An arginine on a short helix is the centerpiece of this site on a MoaD/ThiS family protein from Chloroflexota. The binder is an antibody Fv, and loops from its heavy and light chains converge on that side chain. Every structure and outcome described here is computed, and none rests on a binding measurement.

Target sequence: MATVRIPSPLRRYTNGQSKVESSGASVNEIIESLEAQYPGVKARLCDDSGQIKRYVNVFVNDEEIRTLQGGDTPVGDKDEVSIIPAMAGGQS

Starting design: VH: EVQLVQSGAEVKKPGASVKVSCKASGYTFTKFAMHWVRQAPGQGLEWIGYISPKSGEATYARKFQGRVTMTADTSTSTVYMELSSLRSEDTAVYYCARILRVPETIFAYWGQGTLVTVSS VL: DVQVTQSPSSLSASVGDRVTITCRSSQSKSWLGDDNDLSWYLHKPGKAPQLLIYEVSKRASGVPDRFSGSGSGTDFTLTISSLQPEDFATYYCQQLYDDVYTFGQGTKVEIK

Predicted structure:
Amino acid sequence: MATVRIPSPLRRYTNGQSKVESSGASVNEIIESLEAQYPGVKARLCDDSGQIKRYVNVFVNDEEIRTLQGGDTPVGDKDEVSIIPAMAGGQS
Amino acid sequence: EVQLVQSGAEVKKPGASVKVSCKASGYTFTKFAMHWVRQAPGQGLEWIGYISPKSGEATYARKFQGRVTMTADTSTSTVYMELSSLRSEDTAVYYCARILRVPETIFAYWGQGTLVTVSS
Amino acid sequence: DVQVTQSPSSLSASVGDRVTITCRSSQSKSWLGDDNDLSWYLHKPGKAPQLLIYEVSKRASGVPDRFSGSGSGTDFTLTISSLQPEDFATYYCQQLYDDVYTFGQGTKVEIK
């Protein structure tokens, strides 16, 4: 299983965990497995069509997936998937 | 039936530490974070932080960072909150609390409270 | 630091009065978290706090219709449309913002 790093705004979905394990061969599959474990989390990451929202950055290890294959980016068992907010129009 | 049962009242001197326990029953202990909230006499409710029993990871309110430690024992379904370097203003009733269900953020289940008195 | 301020700190009212309590937060919403993640609790001495309102305006199970919540952004209101004898208590708002839970300082509602 890959390790998924959960940003603080989403930790209400993961019972306060900043790191969780998820299975899948791609980022999209990782998100599906994450949703199966933590219902409601996918709706915060993806739009209605299932595409990752523009203000959500996803990294496989140190590479942002938009520079790779997007949601189809391969994920191995020792990889770390990081979910990082891009502050688009938010308030502080 | 969800139940949260806390340890009994404590009297401590300034500079000491206190460790309060909260034993959970009626649900899968590792599926929910356990929160701690306190109320000093004549004061409002104050959130201290939470622990995830599955990972042992805890998150603390900034005011308490450095003085609070939370631990969980999954074999006894018990959470502990330890507050160190006690001051008189730490005199309060301390509650453990659990949310209704994920991902809601509402505290539906509360322990009976533990009075901690810090007196010189 | 998230700051949550209730107003007033206390009030005196009679049975049947309309009571309004306000809650203002220094933070509005997180891009990944739920918008308007604000709840209201009732607290009486010797008892654990009791949930009244969650997600700004949703009543918890068993909470009478006279309790309602409203607001958006940084400004929120709890209204008791017709105060009853059992409603004399201290009321707290609570906000979740970026994994931090913050209670207002409380509003004590006393019988006139």
């Amino acid at each position: 299983m890959a390790t998924v790093r959960i940003p603080s705004p989403l930790r209400r979905y993961t019972n306060g965990q900043s790191k969780v394990e998820s299975s899948g061969a791609s980022v999209n599959e990782i998100i599906e497995s994450l949703e199966a474990q933590y219902p409601g989390v996918k709706a915060r990451l993806c739009d209605d069509s299932g595409q990752i929202k523009r203000y959500v950055n996803v990294f496989v290890n140190d590479e942002e997936i938009r520079t790779l294959q997007g949601g189809d980016t391969p994920v191995g068992d020792k990889d770390e998937v990081s979910i990082i907010p891009a502050m688009a129009g938010g308030q502080s | 039936e969800v139940q949260l049962v806390q340890s009994g009242a404590e009297v401590k001197k300034p500079g000491a530490s206190v460790k309060v326990s909260c034993k959970a029953s009626g649900y899968t202990f590792t599926k929910f974070a356990m929160h701690w909230v306190r109320q000093a006499p004549g004061q409002g409710l104050e959130w201290i932080g939470y622990i995830s029993p599955k990972s042992g990871e805890a998150t603390y309110a900034r005011k308490f960072q450095g003085r609070v430690t939370m631990t969980a024992d999954t074999s006894t379904s018990t959470v502990y909150m330890e507050l160190s370097s006690l001051r008189s203003e730490d005199t309060a009733v301390y509650y453990c609390a659990r949310i209704l269900r994920v991902p809601e953020t509402i505290f539906a289940y509360w322990g009976q409270g533990t009075l901690v008195t810090v007196s010189s | 630091d998230v700051q949550v301020t209730q107003s007033p700190s206390s009030l005196s009212a009679s049975v049947g009065d309309r009571v309004t309590i306000t809650c203002r937060s220094s933070q509005s919403k997180s891009w990944l978290g739920d918008d308007n993640d604000l709840s209201w609790y009732l607290h009486k001495p010797g008892k654990a706090p009791q949930l009244l309102i969650y997600e700004v305006s949703k009543r918890a199970s068993g909470v009478p219709d006279r309790f309602s919540g409203s607001g958006s952004g940084t400004d929120f209101t709890l209204t008791i449309s017709s105060l009853q004898p059992e409603d004399f208590a201290t009321y707290y708002c609570q906000q979740l913002y970026d994994d931090v839970y913050t209670f207002g300082q409380g509003t004590k509602v006393e019988i006139k």

Residues are numbered sequentially along each chain, without an antibody numbering scheme. In the starting model the arginine, target R12, forms salt bridges with light D34 and D37, lies against light L96 and heavy T105, and hydrogen-bonds to the backbone of heavy P103. To one side, the heavy chain follows the target from Y13 to S18. To the other, light W31 and L32 cover a largely nonpolar patch that includes target P9, L10, Y55 and P85.

## Mutant 1: light 98

With D to Y at light position 98, the modelled interface deteriorates sharply. The aspartate, in CDR-L3, rests against target P9, whereas the mutant cannot be placed on the target with confidence. Aromatic rings often stack well on proline, but this one may lack the room. The starting design is retained.

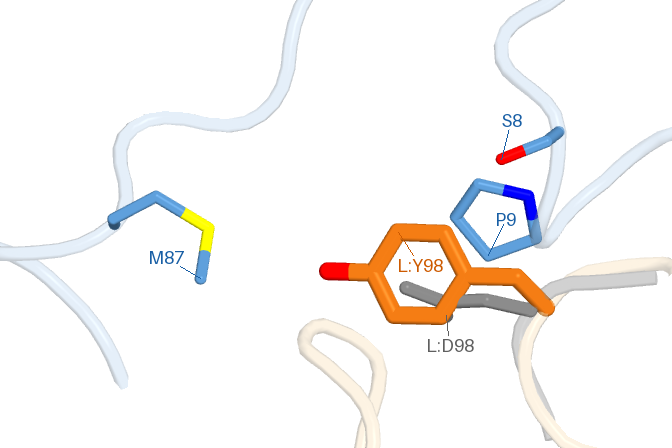
D to Y at light 98, with the old side chain in gray, the new one in orange, and target S8, P9 and M87 in blue. Only one of the repeated predictions is pictured each time, with dashes for its possible hydrogen bonds; some don't hold up in repeat predictions, and the text doesn't count them.

## Mutant 2: heavy 105

T to V at heavy position 105 leaves computed binding about the same. The two side chains have similar branched shapes, and both lie against target R12 from CDR-H3. The threonine hydroxyl therefore seems to matter little. The substitution is not kept.

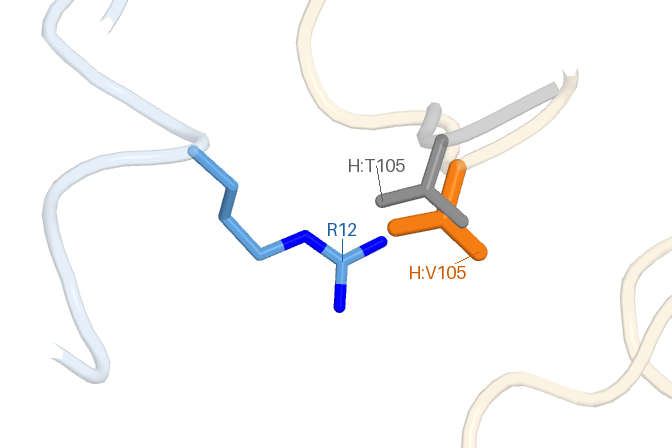
T to V at heavy 105, beside target R12.

## Mutant 3: heavy 33

A to P at heavy position 33 is expected to help. Alanine in CDR-H1 only grazes target N15, while the proline ring settles against it. Nearby, the backbone hydrogen bond to N15 passes from heavy K31 to T30, and heavy S55 meets target Q17, although light W31 loses touch with target Y55. Proline probably fills a small gap and may also steady the loop. This mutant becomes the best design so far.

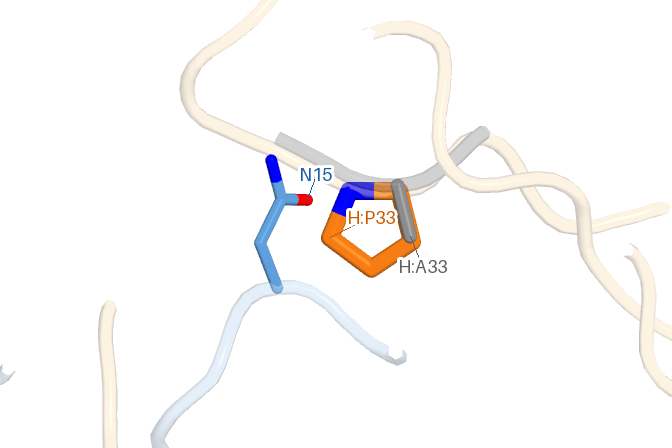
A to P at heavy 33, beside target N15.

## Mutant 4: heavy 102 and light 30

Combining V to Y at heavy position 102 with S to N at light position 30 gives a mutant predicted to bind worse. The tyrosine keeps valine's contact with target Y13, reaches R12 and hydrogen-bonds to the N15 backbone. The asparagine touches target P9, where serine had no steady partner. Light D99, however, loses its contact with target R11. Added contacts do not guarantee a better fit, and neither substitution can be blamed alone. Both are dropped.

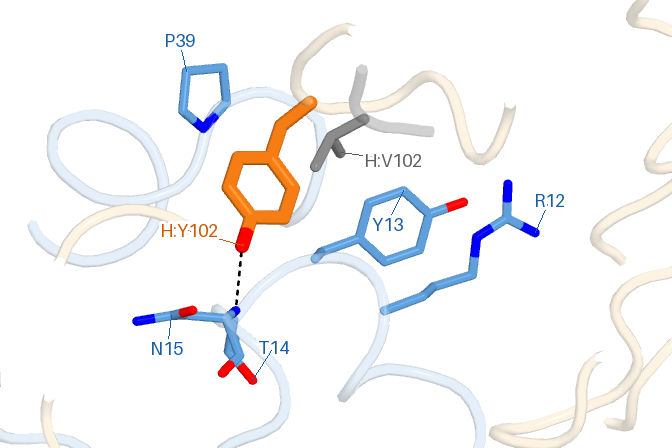
V to Y at heavy 102, with target R12, Y13 and N15.

## Mutant 5: heavy 33 and light 60

Computed binding goes down with P to A at heavy position 33 and A to E at light position 60. Light 60, in CDR-L2, makes no steady target contact in either form. Restoring heavy A33 loosens the fit against target N15, even though some starting contacts return and light D99 gains a salt bridge to target R11. Since mutant 3 isolates the proline's benefit, its removal is the likelier cause. Neither substitution is kept.

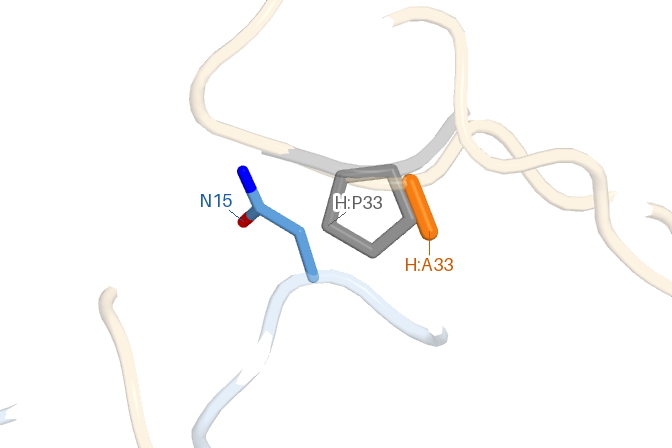
P to A at heavy 33, next to target N15.

## Mutant 6: light 99

D to E at light position 99 is expected to hurt. The aspartate in CDR-L3 lies against target S8 and R11. Glutamate stays on S8 and forms a salt bridge with R11, while light D34 adds packing against target R44. These contacts do not explain the loss, though ordering a longer side chain may carry a cost. Aspartate stays.

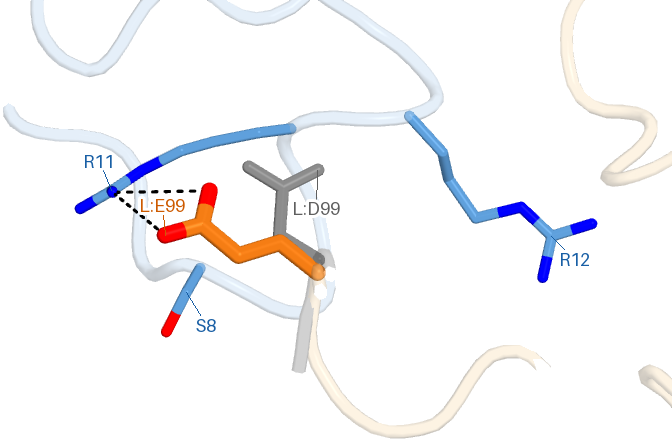
D to E at light 99, with target S8, R11 and R12.

## Mutant 7: heavy 106 and light 31

With I to G at heavy position 106 and W to L at light position 31, the modelled interface improves. The tryptophan in CDR-L1 spreads across target P7, P9, V56, I84 and P85, while leucine sits more compactly on Y55 and P85. Heavy 106 has no steady target contact before or after. Leucine may fit the patch more easily, or glycine may let CDR-H3 relax, but the effects cannot be separated. Both substitutions enter the best design so far.

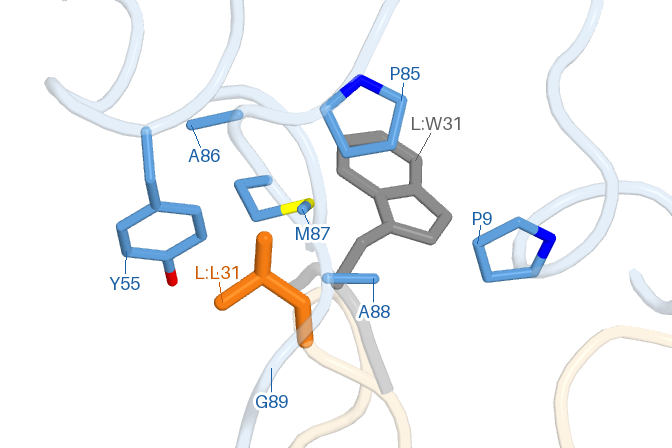
W to L at light 31, with target P9, Y55, P85 and A88.

## Mutant 8: light 32

L to W at light position 32 makes little difference to predicted binding. Leucine touches target P9, L10, Y55 and P85. Tryptophan keeps P9 and L10, trades the others for P7, R44 and V56, and hydrogen-bonds to the R44 backbone. Light D35 gains a salt bridge to target R44, and light D98 exchanges its contact with target P9 for a hydrogen bond to S8. Gains and losses apparently cancel, and leucine is retained.

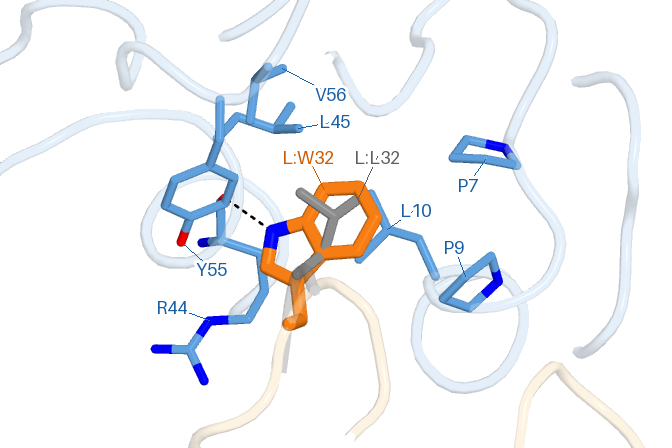
L to W at light 32, among target P7, P9, L10, R44, Y55 and V56.

## Mutant 9: heavy 52

After S to Y at heavy position 52, computed binding goes down steeply. Serine in CDR-H2 hydrogen-bonds to the backbone of target N15, and the mutant yields no reliable complex. Tyrosine also has a hydroxyl, but holds it at the end of a bulky ring that probably cannot fit so close to the target. Serine stays.

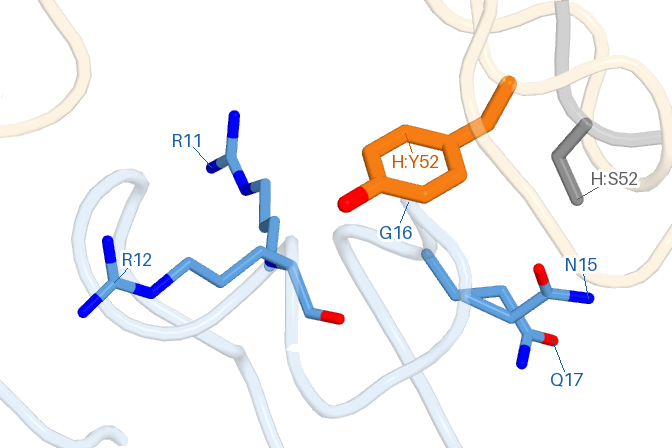
S to Y at heavy 52, near target N15, G16 and Q17.

## Mutant 10: light 37 and 99

A mutant carrying D to W at both light positions 37 and 99 is predicted to bind far worse. It gives up the salt bridge from light D37 to target R12 and the side chain that fits against target S8 and R11, and no trustworthy binding arrangement emerges. Lost charge and added bulk are plausible causes at either position. Both aspartates remain.

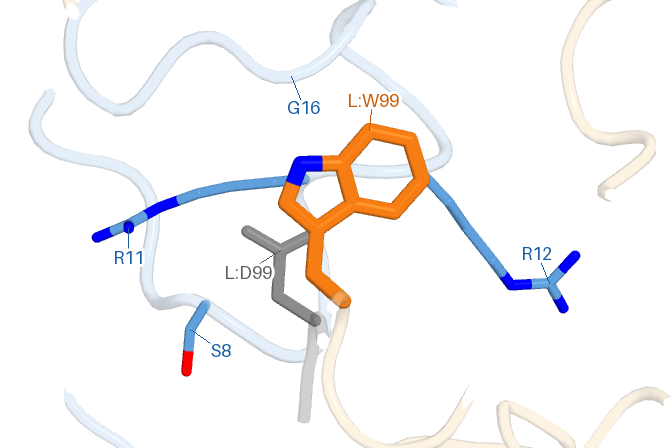
D to W at light 99, with target S8, R11 and R12.

## Mutant 11: heavy 102 and light 31

Together, V to T at heavy position 102 and L to W at light position 31 are expected to hurt greatly. Valine lies against target Y13, and leucine against target Y55 and P85, but the mutant's placement is too uncertain to assign new contacts. Threonine may be too polar for its setting, or tryptophan may fit poorly, although earlier designs accommodate it. The pair is discarded.

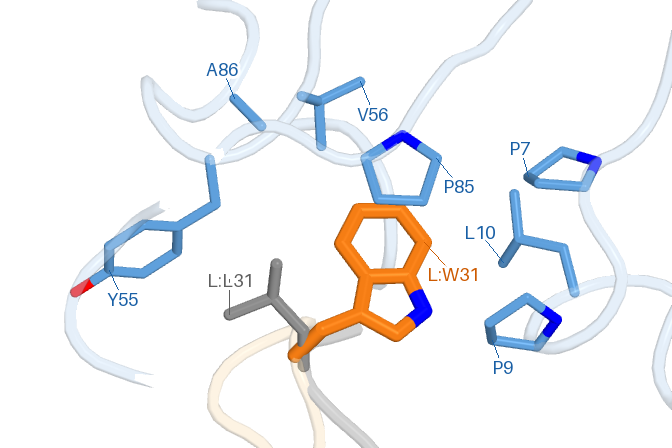
L to W at light 31, with target P9, Y55, V56 and P85.

## Mutant 12: heavy 102

Computed binding goes up with V to I at heavy position 102. Isoleucine preserves the contact with target Y13 and extends to N15. Its extra carbon seems to fill available space while keeping valine's branched, nonpolar character. This mutant is now the best design so far.

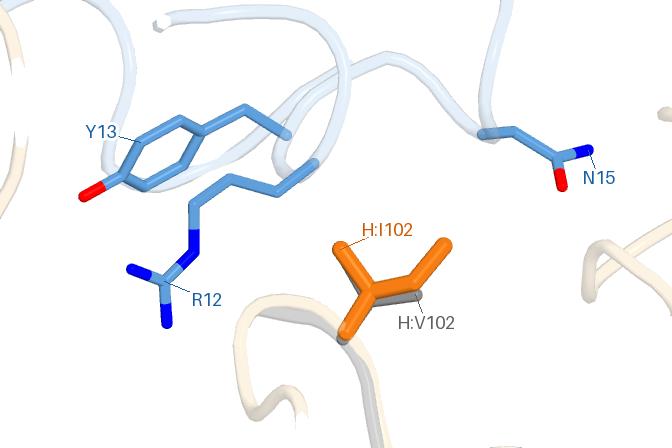
V to I at heavy 102, beside target R12, Y13 and N15.

## Mutant 13: heavy 32

F to P at heavy position 32 leaves the modelled interface about as good as before. Either residue only brushes target N15. Unlike the proline at heavy 33, this one gains no closer contact, which may be why it brings no benefit. Phenylalanine is kept.

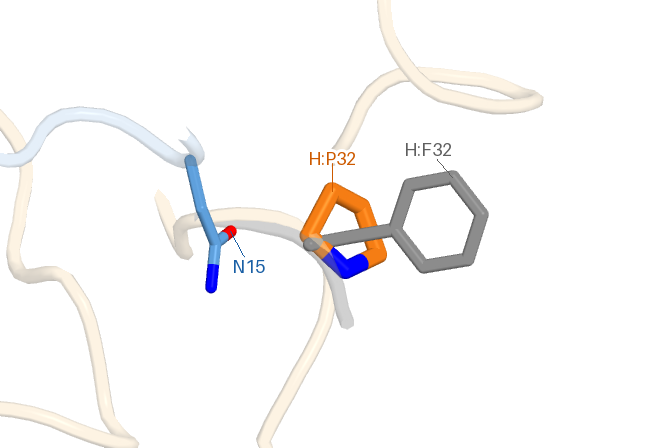
F to P at heavy 32, near target N15.

## Mutant 14: heavy 57

With E to T at heavy position 57, the design is predicted to bind worse. The glutamate in CDR-H2 lies along target S18 and hydrogen-bonds to both its backbone and its side chain. Threonine makes no lasting contact, presumably because it is too short to span the distance. Glutamate stays.

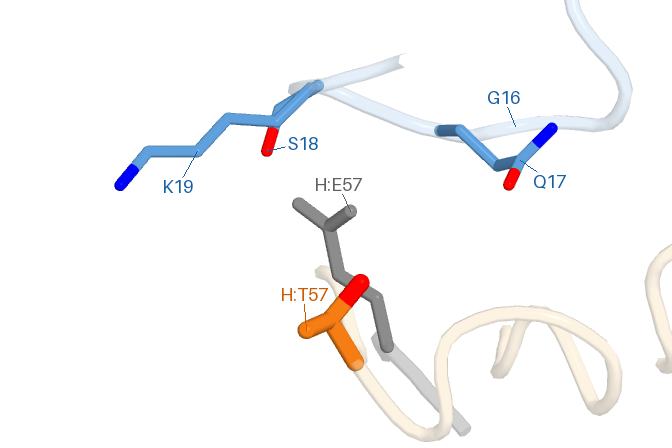
E to T at heavy 57, with target G16, Q17, S18 and K19.

## Mutant 15: heavy 103

P to Y at heavy position 103 makes the modelled interface deteriorate severely. Tyrosine retains the backbone hydrogen bond to target R12 and the contact with Y13, and it even reaches target P39, hydrogen-bonding to its backbone. The losses fall on its neighbors: heavy I102 leaves target Y13 and N15, and heavy T105 leaves target R12. Proline probably holds CDR-H3 in a shape that serves the whole loop, and it is retained.

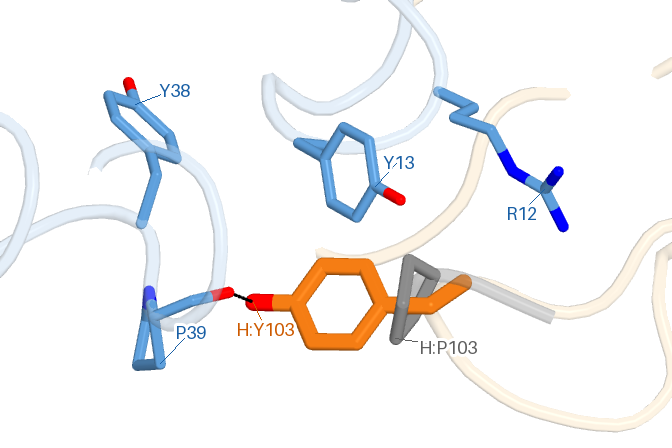
P to Y at heavy 103, with target R12, Y13, Y38 and P39.

## Mutant 16: heavy 102 and light 31

Pairing I to P at heavy position 102 with L to W at light position 31 sends computed binding down. Proline gives up isoleucine's contacts with target Y13 and N15 and only skims R12. At light 31, leucine by now touches target Y55 and A88. Tryptophan instead covers P9, Y55, V56 and P85, while light L32 loses its hold on P85. Either substitution could be responsible, and neither is carried forward.

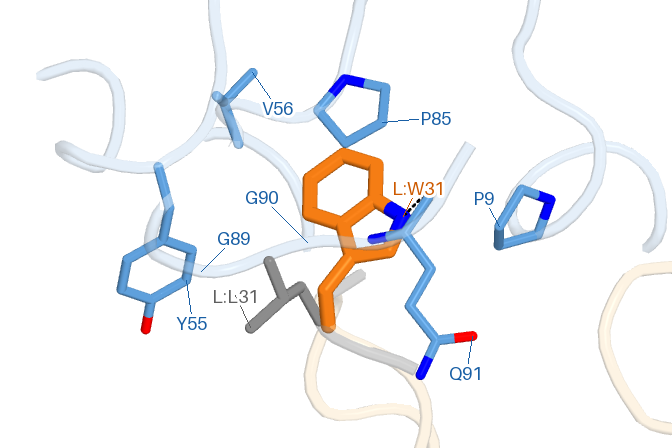
L to W at light 31, beside target P9, Y55, V56 and P85.

## Mutant 17: light 99

The modelled interface deteriorates with D to N at light position 99. Asparagine still touches target S8 and R11 but lacks the negative charge. The heavy chain also shifts: E104 replaces P103 in backbone hydrogen bonding to target R12, P103 replaces T105 in packing against it, I102 loses target N15, and Y50 gains a hydrogen bond to the target G16 backbone. Weaker attraction to the arginines or this rearrangement may account for the result. Aspartate is kept.

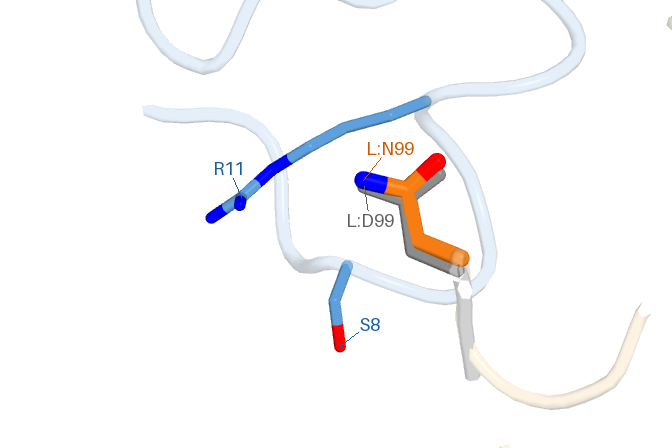
D to N at light 99, with target S8 and R11.

## Mutant 18: heavy 105

T to Y at heavy position 105 is expected to hurt. Threonine sits against target R12, whereas tyrosine scarcely meets it, and new packing between light D34 and target R44 does not appear to compensate. Given the neutral result with valine, the position seems to suit a small, branched side chain. Threonine stays.

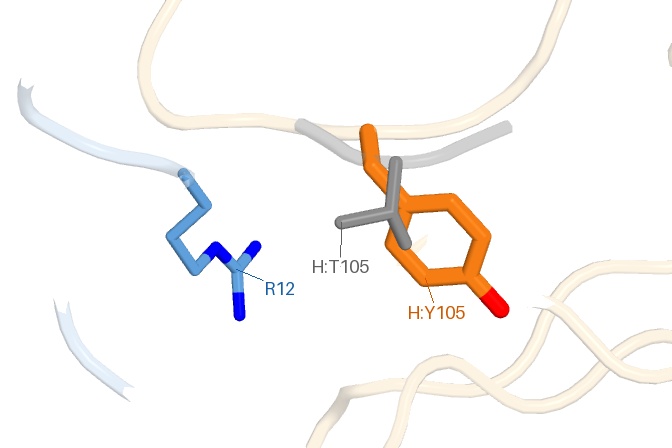
T to Y at heavy 105, next to target R12.

## The resulting design

The best design overall is mutant 12, which is predicted to bind far better than the starting design and has a confidently modelled interface. It carries A to P at heavy position 33, V to I at heavy position 102, I to G at heavy position 106 and W to L at light position 31.

Final design: VH: EVQLVQSGAEVKKPGASVKVSCKASGYTFTKFPMHWVRQAPGQGLEWIGYISPKSGEATYARKFQGRVTMTADTSTSTVYMELSSLRSEDTAVYYCARILRIPETGFAYWGQGTLVTVSS VL: DVQVTQSPSSLSASVGDRVTITCRSSQSKSLLGDDNDLSWYLHKPGKAPQLLIYEVSKRASGVPDRFSGSGSGTDFTLTISSLQPEDFATYYCQQLYDDVYTFGQGTKVEIK

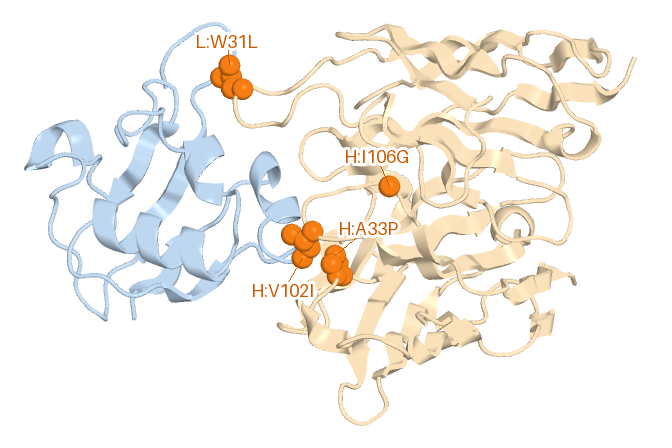
The whole final complex, with the target in pale blue, the binder in pale orange and the side chains that differ from the start as orange spheres.

Around the target's arginines, the predictions favor short acidic side chains. Light D34 and D37 pair with target R12, and light D34 also with target R44, though neither aspartate is tested alone. Beside target R11, light 99 appears to need both the charge and the length of aspartate. Over the nonpolar patch, leucines at light 31 and 32 suffice. Tryptophan adds nothing at 32, and the gain with leucine at 31 cannot be separated from that of glycine at heavy 106.

Along target R12 to S18, the predictions favor a close fit from the heavy chain: proline at 33 against N15, isoleucine at 102 across Y13 and N15, proline at 103 beside Y13, and a small branched residue at 105 against R12. Hydrogen bonds to the target loop call for the appropriate reach, with a short serine at heavy 52 and a long glutamate at heavy 57. The main thing to avoid is aromatic bulk in place of compact contact residues, as at heavy 52, 103 and 105 and light 98. A larger side chain can gain contacts of its own while costing its neighbors theirs.